# Nanobody changes against a LytTR domain from Ligilactobacillus animalis

A glycine, the second-to-last residue of the target chain, leaves its backbone open beside a patch of leucines and an isoleucine. This site belongs to a LytTR family DNA-binding domain-containing protein from Ligilactobacillus animalis, and the binder is a nanobody (VHH). All structures and binding effects here are a prediction model's presumably sensible estimates, not measurements.

Target sequence: MISLNSQAGKVYAITEHGSYQIKKKLYEVAELLSPDFVKISRSEFVNLNYLDHLELTVQGTIALKLKNGTTTFVARRCVKNLKERLGI

Starting nanobody: QVQLQESGGGLVQAGGSLRLSCAASGRTDSIKRMGWFRQAPGKEREFVAAIPWFVDYTKYVDSVKGRFTISRDNSKNTVYLEMNSLKPEDTAVYYCGALTRFTGGGYRPEAYDYWGQGTQVTVSS

This is the structural model for those sequences.
């Protein structure tokens, strides 16, 4: 599993084989995530094993490029924890 | 599953330069960050410099800033430490370390999973 997110009140697991809806609340699924996952916003968790590259944008935000080619952005309140987790 | 081998150590006069190399082999696709550490006799292993694979960002201990440069060559799975303006207090065994998991341990030696055997750097006055 690459990431876990919530969109329009529905919870999705993003995998190498596609997106799958999970009929549970986000916090319930998040409790089952391996230690490799990190919260990057209210609605999104990412598996750090799929991190390809990290960039700072011109506005000082962090963009994560994942190994499946997608890009996601880290919420400001999550930046400190992410940096600490990555050792940067 | 990752093997590290340092080279490039030796004896040099104060003010001189050395370039250390650390070649990684094995499961190198699992490496997230590499770094250089050093250990002087009777002292603990201390952080010198680190280079992550996932961001354009390098970090140095304050005592070597402006004198040492860490770099990497992805085509050779090799990390370098260019050491300039060497001082006698830089004398130590230099170790290359590799981190394959994001543990939150920062730059501490305990966060690194794999180590080379070390290369001696001796700076004479």
């Amino acid at each position: 599993m690459i990431s876990l997110n919530s969109q329009a009140g529905k919870v999705y697991a993003i995998t190498e084989h596609g997106s799958y809806q999970i009929k549970k609340k986000l916090y319930e699924v998040a409790e089952l995530l391996s230690p490799d996952f990190v919260k990057i916003s209210r609605s999104e968790f990412v598996n750090l094993n799929y991190l390809d590259h990290l960039e700072l944008t011109v506005q000082g935000t962090i963009a994560l490029k994942l190994k499946n080619g997608t890009t996601t952005f880290v919420a400001r309140r999550c930046v400190k924890n992410l940096k600490e987790r990555l050792g940067i | 599953q990752v093997q590290l081998q340092e080279s490039g150590g030796g004896l040099v006069q104060a003010g001189g330069s050395l370039r250390l190399s650390c070649a990684a082999s094995g499961r190198t696709d699992s490496i997230k960050r590499m770094g250089w550490f050093r250990q002087a006799p009777g002292k603990e292993r201390e952080f010198v410099a680190a280079i992550p694979w996932f961001v354009d960002y390098t970090k140095y201990v304050d005592s070597v800033k402006g004198r040492f440069t860490i770099s990497r060559d992805n085509s050779k799975n090799t990390v370098y430490l260019e050491m300039n303006s060497l001082k006698p207090e830089d004398t130590a065994v230099y170790y290359c370390g590799a981190l394959t998991r994001f543990t939150g341990g920062g730059y501490r030696p305990e966060a690194y999973d794999y180590w080379g055997q070390g290369t001696q750097v001796t700076v004479s006055s």

Numbering runs sequentially along each chain, without an antibody scheme. Changes are always in the nanobody, and each mutant is built on and compared with the best design so far.

At the start, nanobody F54 in CDR2 rests on target L51, L86 and I88, and its backbone hydrogen-bonds to the target strand at H53 and L54. Its neighbors V55 and Y57 touch target L54 and I88, respectively. In CDR3, F102 lies against target L48, L51 and L86. Nanobody R33 and Y107 both hydrogen-bond to the backbone of the target glycine, G87.

## F54L and F102L

With F54L and F102L, computed binding goes down sharply, and the nanobody has no reliable placement. Both rings lay against target L51 and L86. Leucine is still hydrophobic but smaller and branched, so it may cover this patch less well.

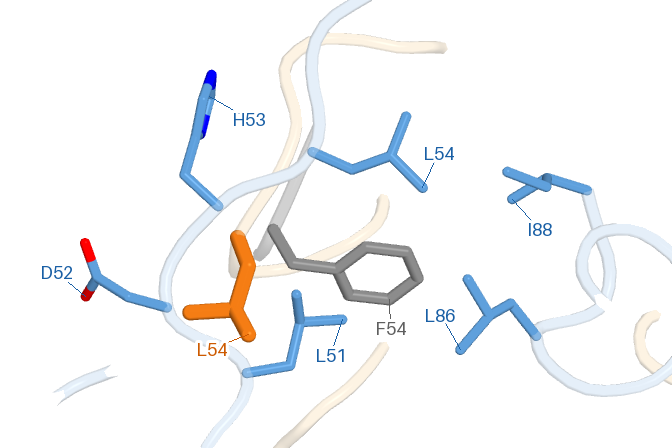
F54L overlaid on the earlier pose near target L51, L86 and I88, with the old side chain gray, the new one orange and target residues blue. The close-ups each come from a single predicted structure, whose polar contacts are dashed; the description keeps to bonds found in a majority of the models.

## K32D and F102I

The pair K32D and F102I is predicted to be very damaging. Aspartate in CDR1 should relieve the like-charge pairing with target K67, while isoleucine removes the ring from the leucine patch. Without a dependable pose, any benefit of the charge reversal stays hidden.

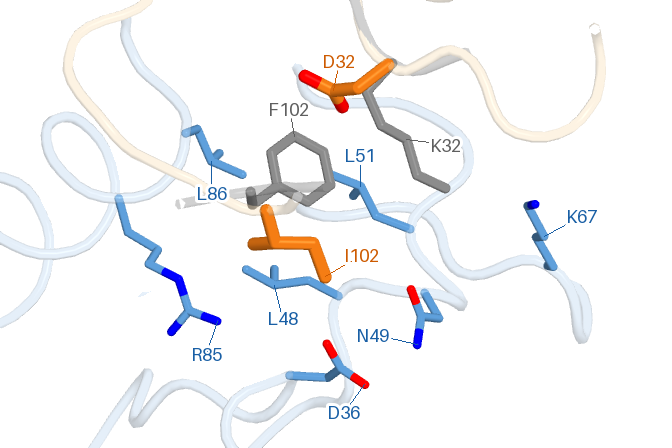
F102I and K32D overlaid on the earlier pose, with target L48, L51, K67 and L86.

## K32N, F102Y and G104A

The mutant carrying K32N, F102Y and G104A ranks far lower. It removes the charge near target K67, adds a hydroxyl at the leucine patch and restricts a CDR3 glycine that grazed target E84 and R85. The pose is uncertain, and no single change can be blamed.

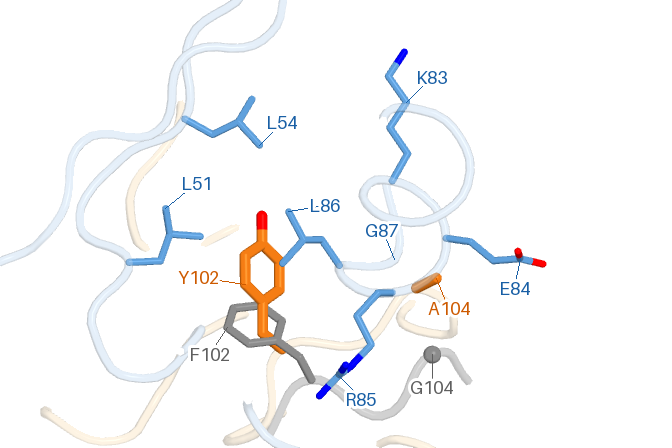
F102Y and G104A overlaid on the earlier pose, with target L51, E84, R85 and L86.

## P52W and Y57H

Computed binding goes up with P52W and Y57H, both in CDR2. Proline only brushed target I88, whereas tryptophan lies against G87 and I88, and histidine keeps the tyrosine's contact with I88. The broad indole plausibly covers the target's chain end better, though the changes are not tested separately. Nanobody Y107 loses its hydrogen bond, R33 stops packing against target G87, and K32 is no longer close to target K67. Both changes are carried forward.

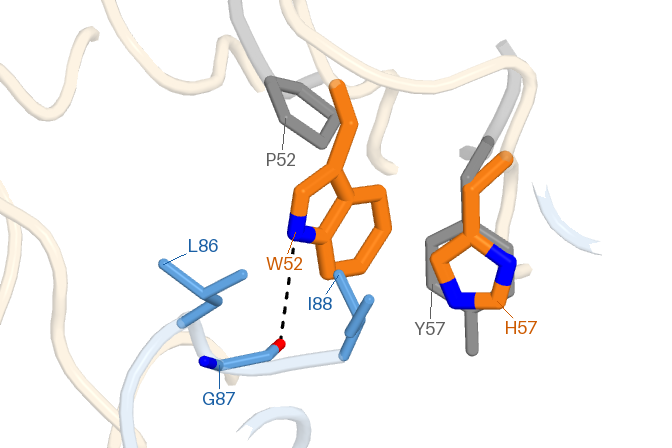
P52W and Y57H beside target L86, G87 and I88.

## R33S, G104R and G106P

Together, R33S, G104R and G106P are predicted to be advantageous. Serine in CDR1 gives up the arginine's hydrogen bond to target G87. In CDR3, proline makes a new contact with that glycine and may stiffen the loop, while R104 lightly touches target N81, E84 and R85. All three are kept, and the resulting design has a backbone hydrogen bond between nanobody T103 and target G87.

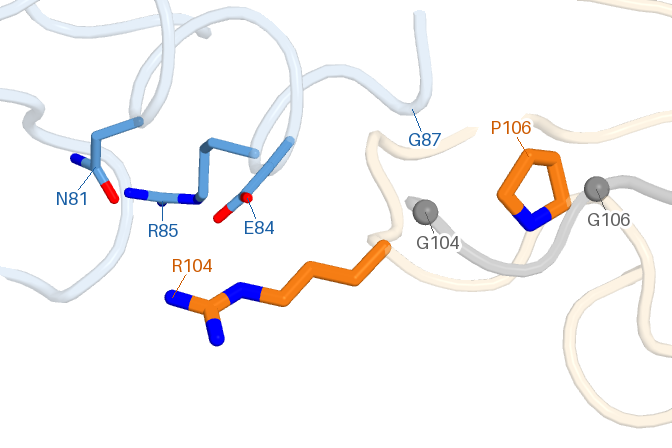
G104R and G106P with target N81, E84, R85 and G87.

## F102L, T103I and R104I

Combining F102L, T103I and R104I sends computed binding far down, leaving no trustworthy pose. This CDR3 stretch supplied a ring for the leucines, a backbone bond to target G87 and a charge near the target helix. Three aliphatic side chains may suit that partly polar surface poorly.

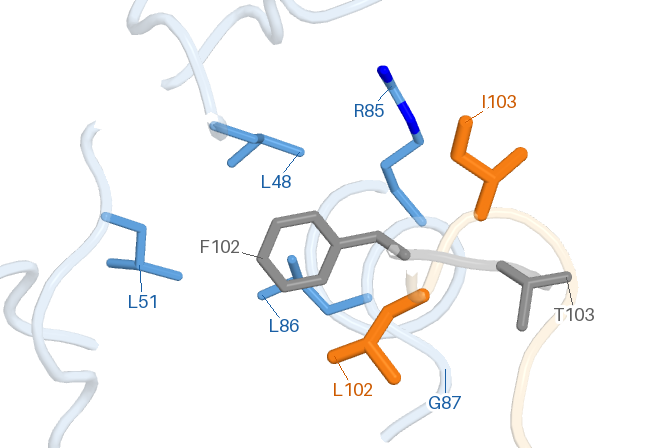
F102L and T103I overlaid on the earlier pose, with target L48, L51, L86 and G87.

## F54Y and F102W

F54Y with F102W ranks much lower, and its placement is unreliable. Both positions stay aromatic but grow in size and gain a polar group. They share target L51 and L86, so crowding is one possible cause.

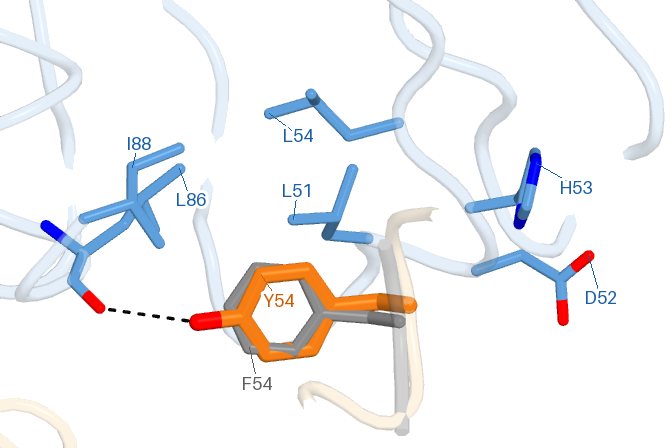
F54Y near target L51, H53, L54, L86 and I88.

## F102I and P106Y

Pairing F102I with P106Y is predicted to do heavy damage. The mutant loses both the ring on the leucines and the compact proline on target G87. No clear pose emerges to show which loss matters more.

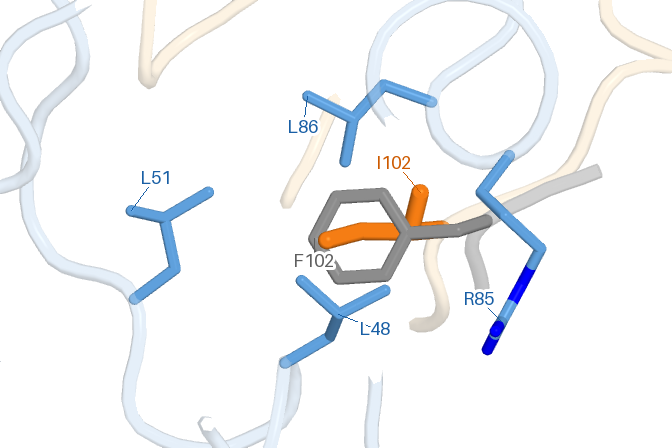
F102I with target L48, L51, R85 and L86.

## F54L, V55T and F102L

Computed binding drops steeply for F54L, V55T and F102L, with no settled pose. Threonine adds a hydroxyl where valine touched target L54 and L56. The two leucine changes were already damaging in the starting design, so this says little about threonine.

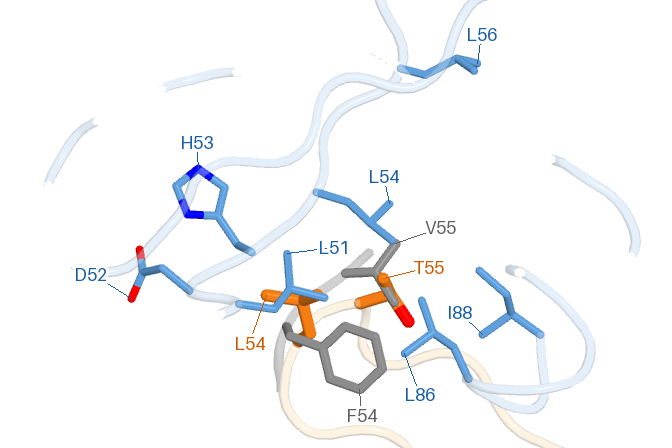
F54L and V55T near target L51, L54, L56 and I88.

## F102L and T103Q

A mutant with F102L and T103Q ranks far lower. Its leucine still reaches target L48 and L86 but misses L51. Glutamine only skims target R85, and the backbone bond to G87 is gone. Nanobody V55 also leaves target L56. New hydrogen bonds from nanobody W52 and Y107 to the target backbone, and extra packing by F54, evidently do not compensate.

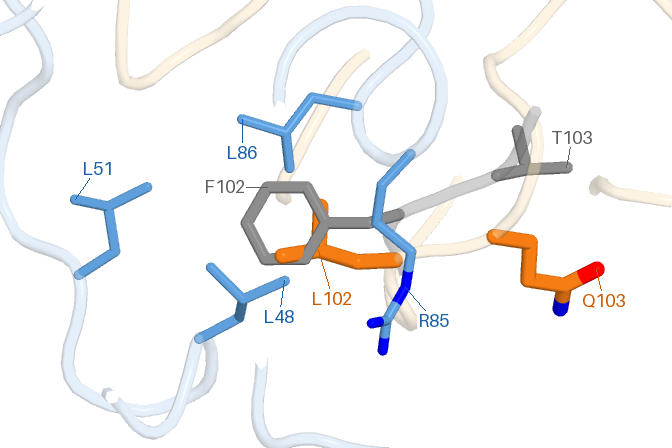
F102L and T103Q with target L48, L51, R85 and L86.

## F54Y, F102P and R104H

The set F54Y, F102P and R104H is predicted to be severely damaging. Proline removes an aromatic ring and constrains the CDR3 backbone, tyrosine brings a hydroxyl to the hydrophobic patch, and histidine shortens the reach toward the target helix. The pose is too uncertain to separate these effects.

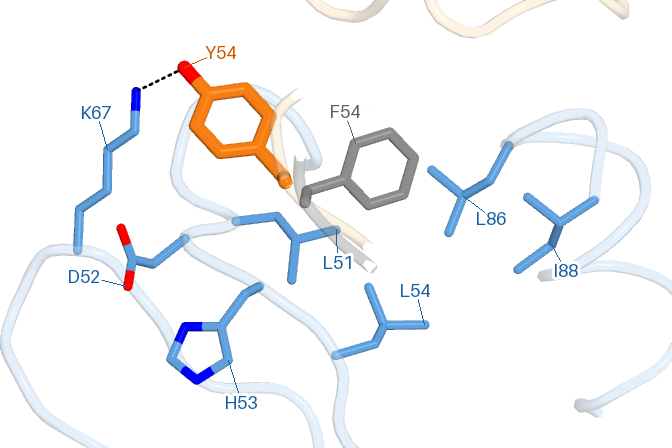
F54Y among target L51, H53, L54, L86 and I88.

## F102V, R104V and P106M

With F102V, R104V and P106M, computed binding falls a long way, and no credible pose is found. Valine is probably too short to span the target leucines. The mutant also gives up the arginine near target E84 and the rigid proline on G87.

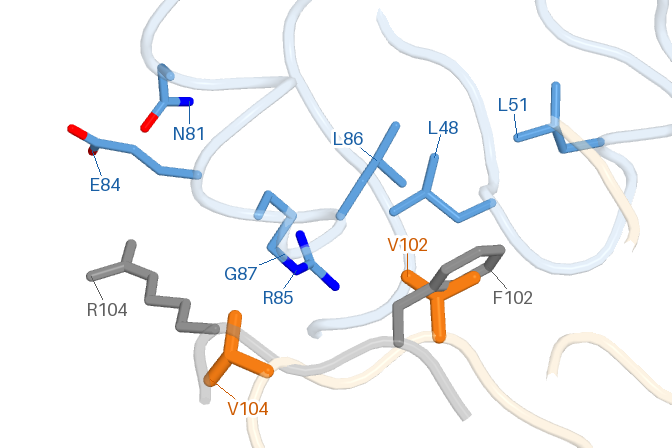
F102V and R104V with target L48, L51, E84, R85 and L86.

## P106N and Y107L

P106N and Y107L are predicted to be tolerated, ranking about level with the best design so far. Asparagine makes only slight contact with target G87, nanobody T103 loses its backbone bond, and neither residue at 107 touches the target steadily. The proline and that bond therefore seem dispensable here. Neither change is kept.

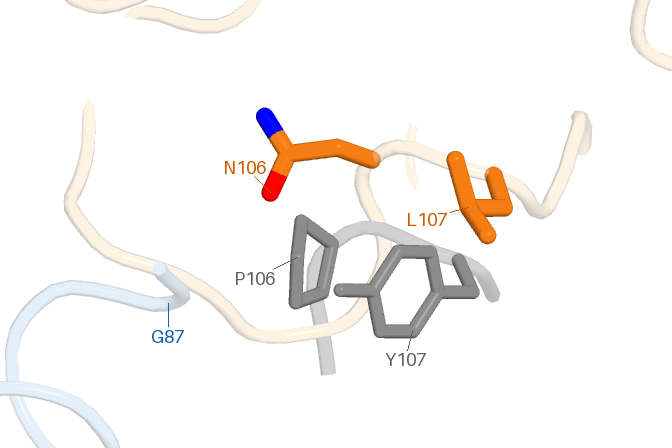
P106N and Y107L near target G87.

## F102Y and G105D

The mutant with F102Y and G105D ranks higher, and both changes are retained. Tyrosine keeps a ring on target L48 and L86, though not L51, while CDR3 position 105 has no steady target contact before or after. These contacts do not explain the gain. F102Y also appeared in an earlier, much lower-ranked mutant, so the accompanying changes or the surrounding sequence seem to matter.

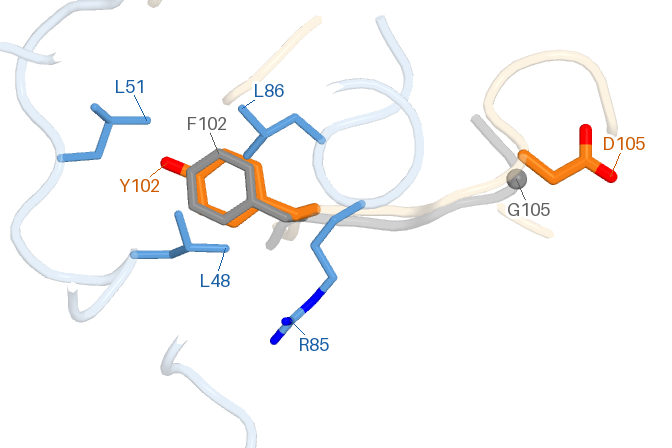
F102Y and G105D, with target L48, L51, R85 and L86.

## M34I, W53M and T100V

Computed binding goes up with M34I, W53M and T100V, one change in each CDR. None of these positions holds a target contact before or after, so any effect is presumably indirect, perhaps through loop shape. All three are carried forward. In this design, nanobody Y102 hydrogen-bonds to the backbone of target L48, and V55 reaches target I88.

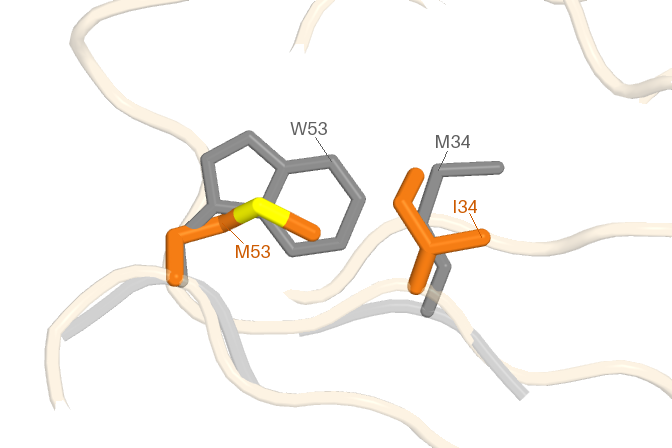
M34I and W53M, with no target residue close enough to be drawn.

## Y102F and P106T

Y102F with P106T ranks lower. Phenylalanine regains target L51 but cannot make the hydroxyl's bond to L48, and threonine loses the proline's contact with G87. Nanobody T103 drops its backbone bond, and R104 shifts from target R85 toward E84. Since losing the proline was tolerated earlier, the missing hydroxyl is a plausible cause, though it is not isolated.

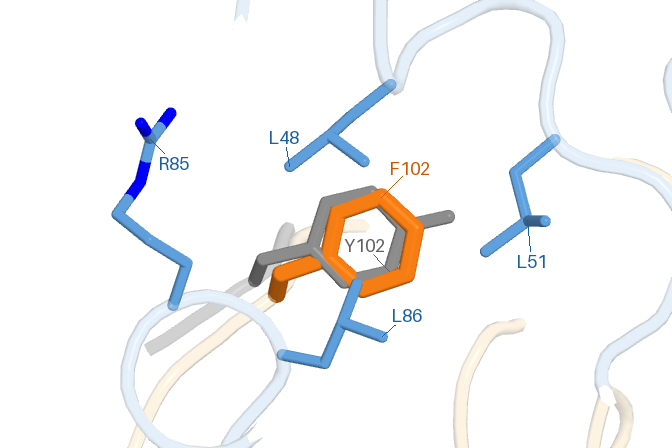
Y102F beside target L48, L51, R85 and L86.

## F54W, V55R and Y102T

The combination F54W, V55R and Y102T is predicted to be highly damaging and yields no dependable pose. Tryptophan adds bulk beside the target strand, and arginine puts a charge where valine met target L54, L56 and I88. Threonine lacks the tyrosine's ring and reach.

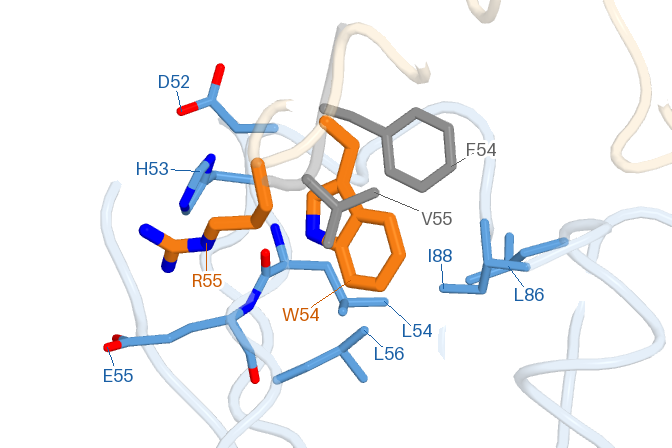
F54W and V55R overlaid on the earlier pose, with target H53, L54, L56, L86 and I88.

## The final design and what the target wants

The best design overall carries R33S, M34I, P52W, W53M, Y57H, T100V, F102Y, G104R, G105D and G106P. It ranks far higher than the start, and its interface is predicted with confidence.

Final nanobody: QVQLQESGGGLVQAGGSLRLSCAASGRTDSIKSIGWFRQAPGKEREFVAAIWMFVDHTKYVDSVKGRFTISRDNSKNTVYLEMNSLKPEDTAVYYCGALVRYTRDPYRPEAYDYWGQGTQVTVSS

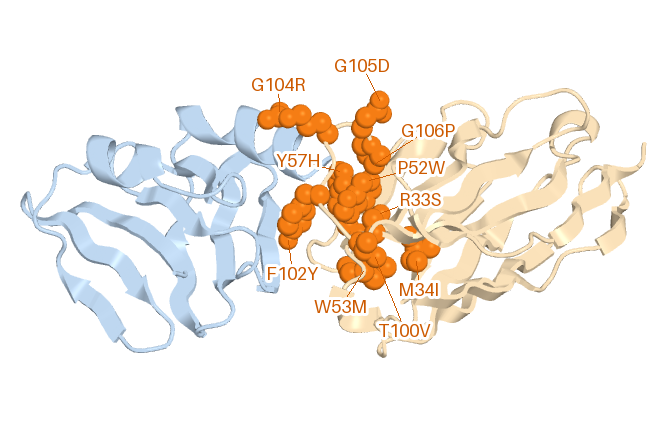
The whole final complex, with the target pale blue, the nanobody pale orange and side chains that differ from the start as orange spheres.

The predictions favor two six-membered aromatic rings on the target's leucines. Nanobody F54 covers target L51 and L86 while its backbone binds the strand at H53 and L54. Nanobody Y102 covers target L48 and L86 and hydrogen-bonds to the L48 backbone.

Around these, the models favor a small hydrophobic side chain, V55, against target L54, L56 and I88, with the rings of nanobody W52 and H57 also on I88. Nanobody T103 and P106 meet target G87, though these contacts appear more negotiable. Nanobody R104 forms a salt bridge with target E84, despite lying against the like-charged R85.

The predictions argue most strongly against anything but phenylalanine or tyrosine at nanobody position 102, since every such mutant ranks far lower, although each carries other changes too. Replacing F54 also looks risky, but it is only ever changed alongside position 102, so its own contribution remains an inference.